The target was an addiction module antidote protein of the bacterial HigA family: MTIQRQHLDQIDFSDVAEGADLMPPVTPGEILRTDFMEPLGLSANALAKALHVPPNRITAILNGTRSITADTALRLARYFKTTPQSWLNLQKNYELEVAKRTVGRAIETEVEPYAA

The starting binder was a nanobody: QVQLQESGGGLVQPGGSLRLSCAASGSTLSDYSVGWYRQVPGKERELVATINFADYTNFADSARGRFTISRGNAKNTVYLQMNNLKPEDTAVYYCWSFTLFGDYSETWGQGTQVTVSS

The site spanned target helices, including residues 30–40 and 85–93, and loops around P24 and T82. The binder's CDR1 and CDR2 met the stretch around target D35, CDR3 reached across to S86 and L90, and its framework lay against M23 and P24. Numbering is sequential along each chain, with no antibody scheme.

All structures and binding effects here were computed, not measured. Each variant was compared with the working design, the best one up to that point.

## Variant 1: S33Q, L100I

This pair was predicted to destabilize the complex, and no reliable pose emerged. Binder S33 had hydrogen-bonded to target D35, while L100 had nestled against target F36, S86, W87 and L90. Glutamine's length or isoleucine's earlier branching could have spoiled the fit.

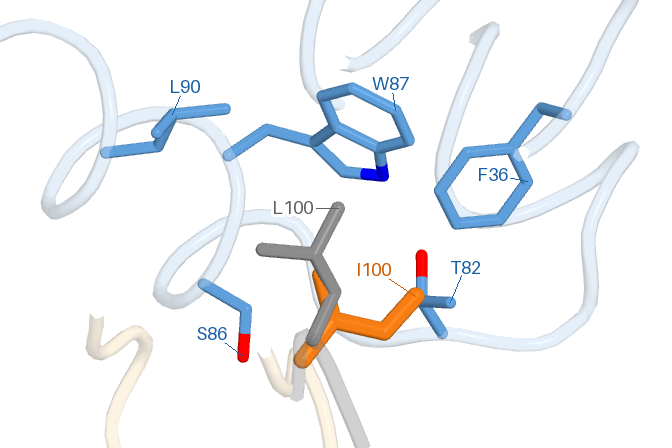
L100I is overlaid on the earlier pose near target F36, W87 and L90, with the old side chain gray, the new orange and target residues blue. The close-ups each come from a single predicted structure, whose polar contacts are dashed; the text follows the consensus of the predictions, so the two can differ.

## Variant 2: A54L, N58R

These CDR2 mutations were predicted to stabilize the complex and entered the working design. Binder A54 had made no steady contact, whereas leucine reached target L40, a natural hydrophobic partner. Position 58 traded a hydrogen bond to target E38 for packing against T34. Either could have supplied the gain, which came despite two lost framework contacts.

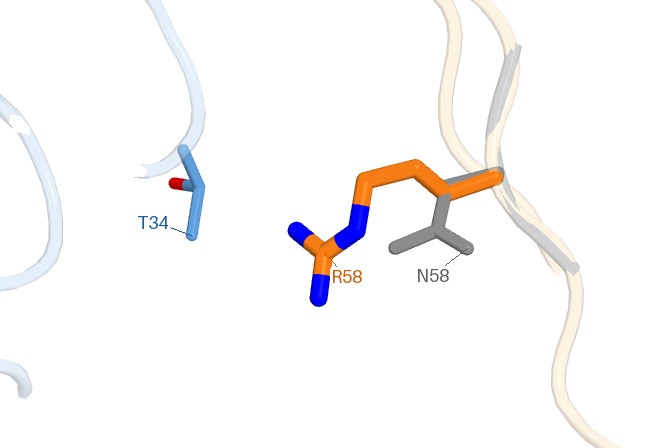
N58R is shown beside target T34, with the old binder overlaid on the new pose.

## Variant 3: Y56G, R58N, Y104F

The prediction for this trio was strong destabilization, with no dependable pose. Binder Y56 had rested on target P39, R58 on T34, and Y104 along S86, N89, L90 and N93. Two side chains shrank and the third lost its hydroxyl, so the cause remained open.

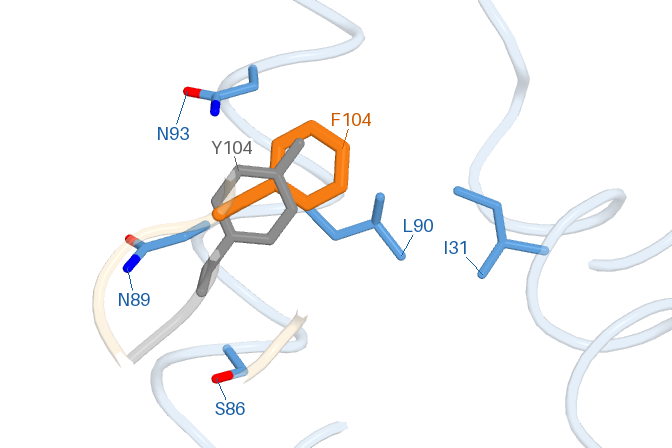
Y104F is shown with target S86, N89, L90 and N93.

## Variant 4: S33V, F98H, G102S

Together these were predicted to destabilize the complex severely, leaving its arrangement uncertain. Valine could not keep binder S33's hydrogen bond to target D35, and histidine brought polarity where F98 had touched target I31 and L90. Serine may also have constrained the backbone of binder G102, which had bonded to target T83 and S86.

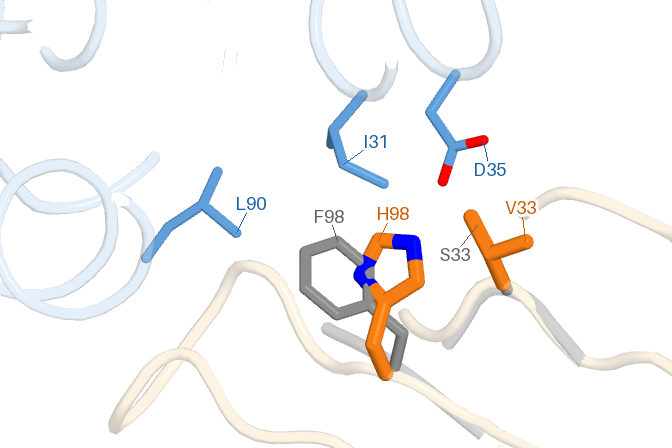
F98H and S33V are overlaid on the earlier pose near target I31, D35 and L90.

## Variant 5: S33P, F53L

A large destabilization was predicted, and the binder found no convincing placement. Proline removed the hydroxyl that had bonded to target D35, while leucine replaced the CDR2 ring lying against target D35 and F36. Neighboring contacts were thus put at risk together.

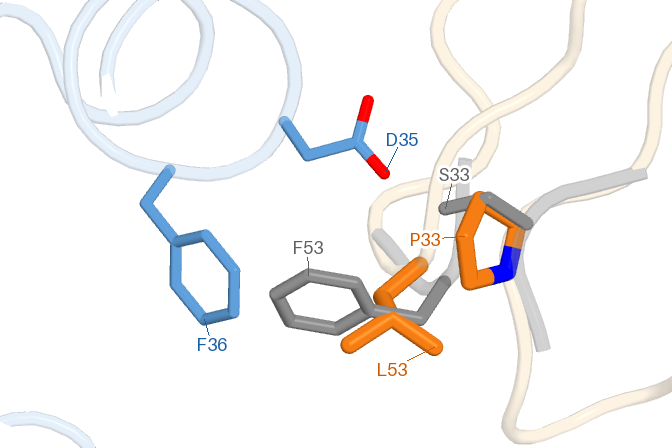
F53L and S33P are overlaid on the earlier pose beside target D35 and F36.

## Variant 6: F53L, Y56D, D103N

This combination was predicted to destabilize the complex greatly and gave no trustworthy pose. Binder F53 again lost its ring, and aspartate replaced Y56 on target P39, bringing negative charge near an acidic stretch. Those seemed likelier causes than the change at binder D103, which had only grazed target S86.

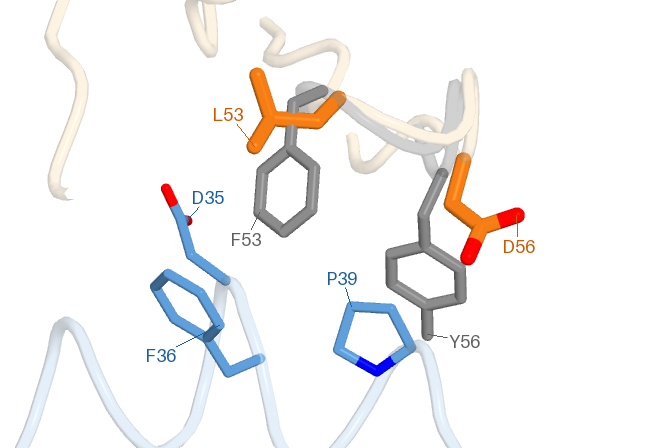
Y56D and F53L are overlaid on the earlier pose near target D35, F36 and P39.

## Variant 7: L100V

On its own, L100V was predicted to destabilize the complex, and the pose became uncertain. Binder L100 had contacted target F36, T82, S86, W87 and L90, with a backbone hydrogen bond to S86. Valine is hydrophobic too, but shorter and branched closer to the backbone, suggesting that shape mattered here.

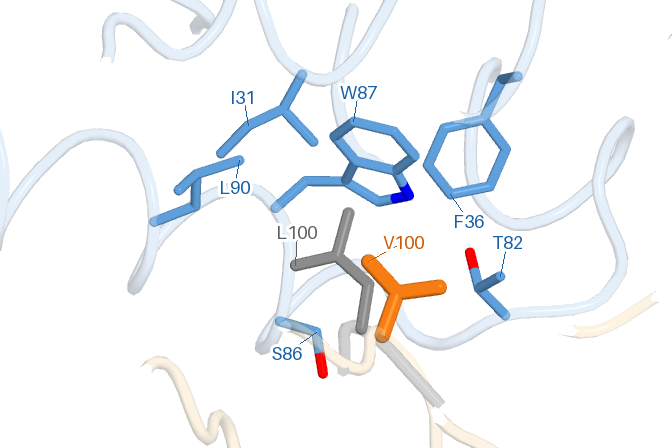
L100V is shown among target F36, T82, S86, W87 and L90.

## Variant 8: E106Y

E106Y was predicted to stabilize the complex and was carried forward. The binder's glutamate had lacked a steady partner, whereas tyrosine packed against target P24 and hydrogen-bonded to the backbone of L22. A ring with a polar tip plausibly suited a loop offering both proline and exposed backbone.

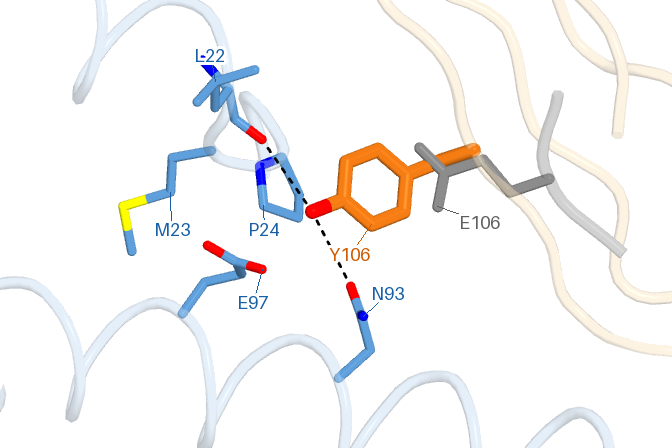
E106Y is shown near target L22, M23 and P24.

## Variant 9: L100W, Y104M

These CDR3 mutations were predicted to be heavily destabilizing, and no clear binding mode remained. Tryptophan may have crowded the space binder L100 occupied by target F36 and W87. Methionine, meanwhile, lacked the flat ring that Y104 had laid along target N89, L90 and N93.

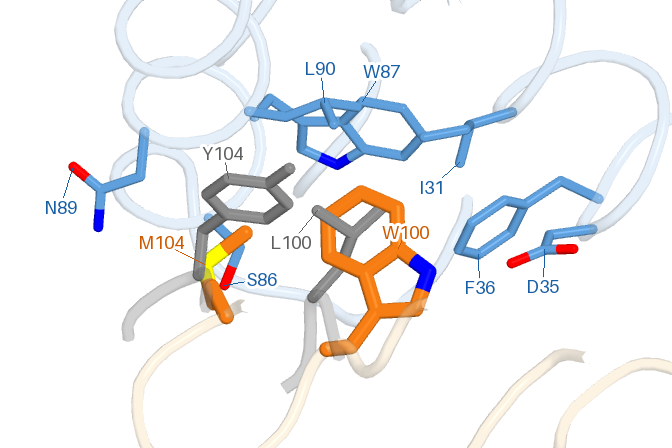
L100W and Y104M are shown with target F36, S86, W87, N89 and L90.

## Variant 10: G102E, Y104M

Marked destabilization was predicted here too, without a credible pose. Binder G102 had made backbone hydrogen bonds to target T83 and S86, and glutamate added bulk and charge there. Since Y104 lost its packing ring at the same time, the effects could not be separated.

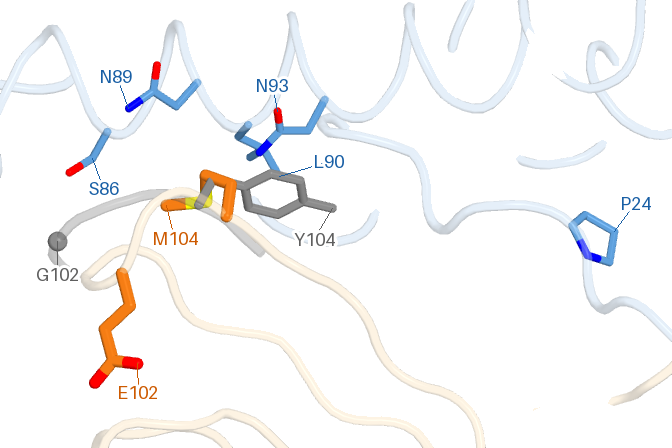
Y104M and G102E are shown near target S86, N89, L90 and N93.

## Variant 11: N52T, D103G

The pair was predicted to stabilize the complex and joined the working design. Binder T52 still packed against target D35 but lacked asparagine's hydrogen bond to its backbone; G103, like the aspartate, only brushed target S86. Binder L54 gained contact with target P39, while G102 lost both backbone bonds and Y106 left target P24. These contacts did not explain the improvement.

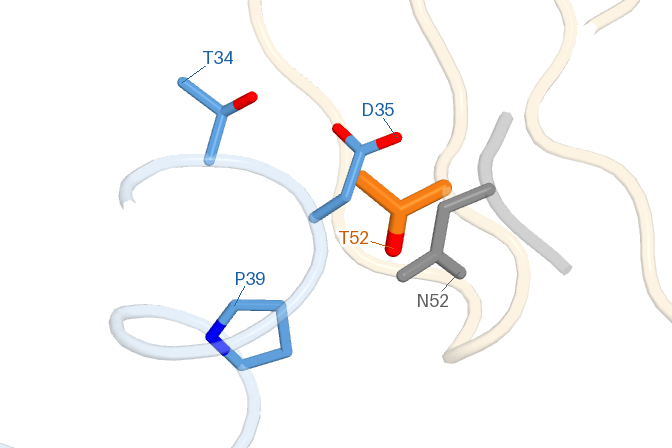
N52T is shown beside target T34, D35 and P39.

## Variant 12: Y104R

This single mutation was predicted to destabilize the complex sharply. Binder Y104 had packed along target S86, N89, L90 and N93 and bonded to S86 through its backbone. Arginine held no steady contact, and the pose shifted. A flexible, charged chain apparently could not replace tyrosine on this uncharged helical patch.

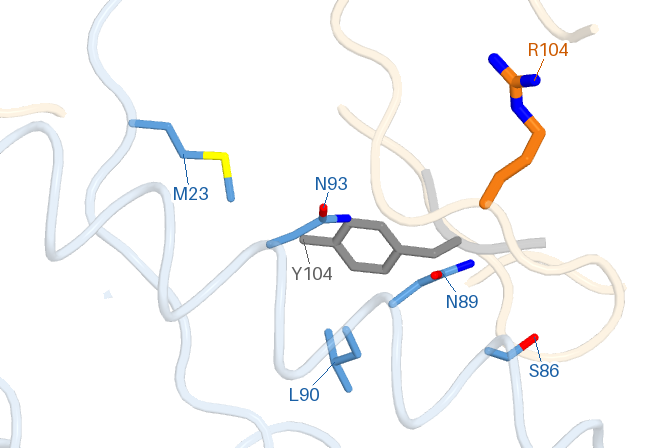
Y104R is shown with target S86, N89, L90 and N93.

## Variant 13: S33I, Y104L, Y106W

The complex was predicted to be strongly destabilized, with its pose unresolved. Isoleucine removed the binder's hydroxyl partner for target D35, leucine replaced the ring along target N89 and L90, and tryptophan enlarged the residue touching target M23. Any of these could have contributed.

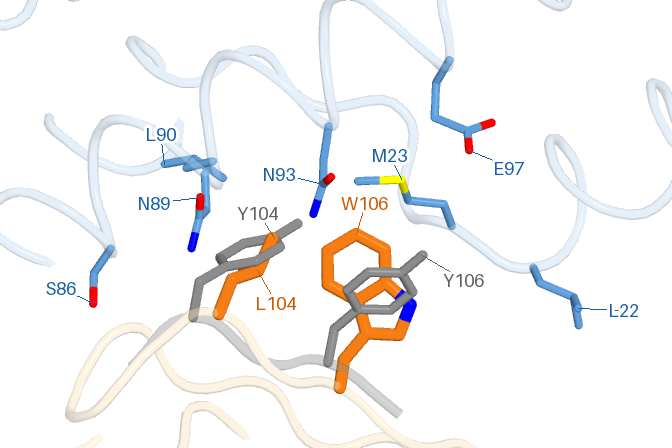
Y104L and Y106W are shown near target M23, N89, L90 and N93.

## Variant 14: S33T, Y56S, F98Y

These three were predicted to stabilize the complex and were kept. Binder T33 preserved the hydrogen bond to target D35 and added packing. Y98 retained target I31 and exchanged L90 for packing and a hydrogen bond with D35. Binder S56 still touched target P39, though not E38, and G103 gained a backbone bond to target N89. Two hydroxyls engaging one carboxylate offered a plausible explanation, but no mutation was tested alone.

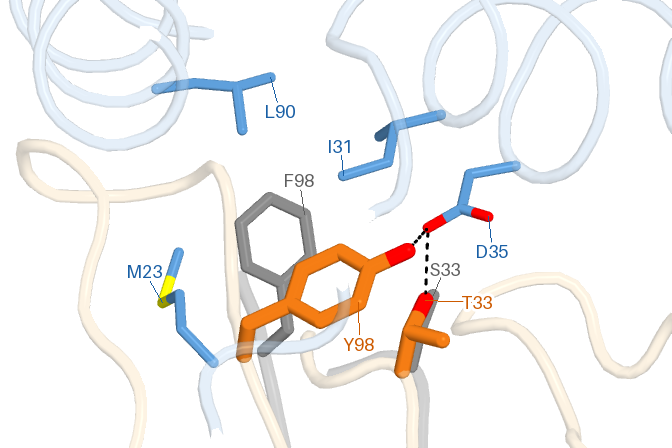
F98Y and S33T are shown with target I31, D35 and L90.

## Variant 15: T52N

Restoring asparagine was predicted to destabilize the complex substantially. Binder T52 had packed against target D35, whereas N52 merely skimmed T34, D35 and P39. Binder Y37 and W108 also lost target P24, and G103 lost its bond to target N89. In this background, compact threonine seemed to help seat the wider interface.

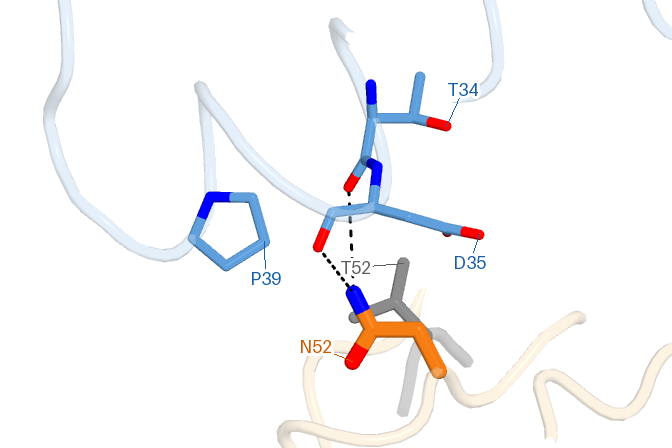
T52N is shown beside target T34, D35 and P39.

## Variant 16: L54G, F101L

A steep destabilization was predicted for this pair, and no pose could be assigned with confidence. Glycine removed the binder side chain covering target P39 and L40, while leucine replaced the ring against target T82. Lost hydrophobic packing at either place could have been responsible.

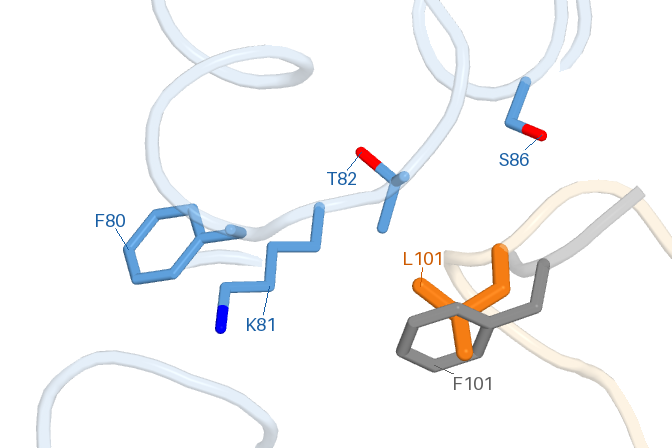
F101L is overlaid on the earlier pose near target F80, K81, T82 and S86.

## The resulting design

Variant 14 was the best overall, carrying S33T, N52T, A54L, Y56S, N58R, F98Y, D103G and E106Y: QVQLQESGGGLVQPGGSLRLSCAASGSTLSDYTVGWYRQVPGKERELVATITFLDSTRFADSARGRFTISRGNAKNTVYLQMNNLKPEDTAVYYCWSYTLFGGYSYTWGQGTQVTVSS

Its complex was predicted to be far more stable than the starting one, although confidence in the interface was only moderate.

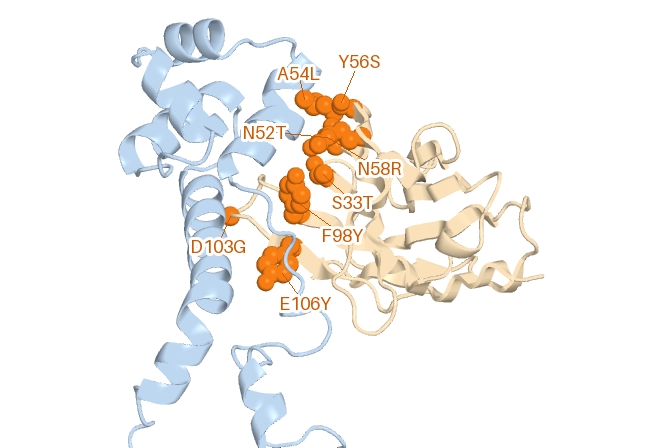
The whole final complex is shown with the target pale blue, the binder pale orange and the mutated side chains as orange spheres.

## What the target wants

The predictions favored binder L100 against target F36, W87 and L90, and Y104 along the S86–N93 helix, both with backbone bonds to S86. Around target D35, they favored hydroxyls at binder 33 and 98, with threonine at 52.

Hydrophobic binder residues completed the surface: F53 on target F36, L54 on P39 and L40, F101 on T82, and framework aromatics on P24. Binder R58 ended in a salt bridge with target E30, and serine sufficed at 56. Tyrosine beat glutamate at binder 106, though it held no steady contact in the final model.

The predictions argued against valine at binder 100, arginine at 104 and a return to asparagine at 52. Every other replacement of L100 or Y104 also fared poorly, as did changing F53 or G102 or removing the hydroxyl at 33, but those warnings came only from combined mutations.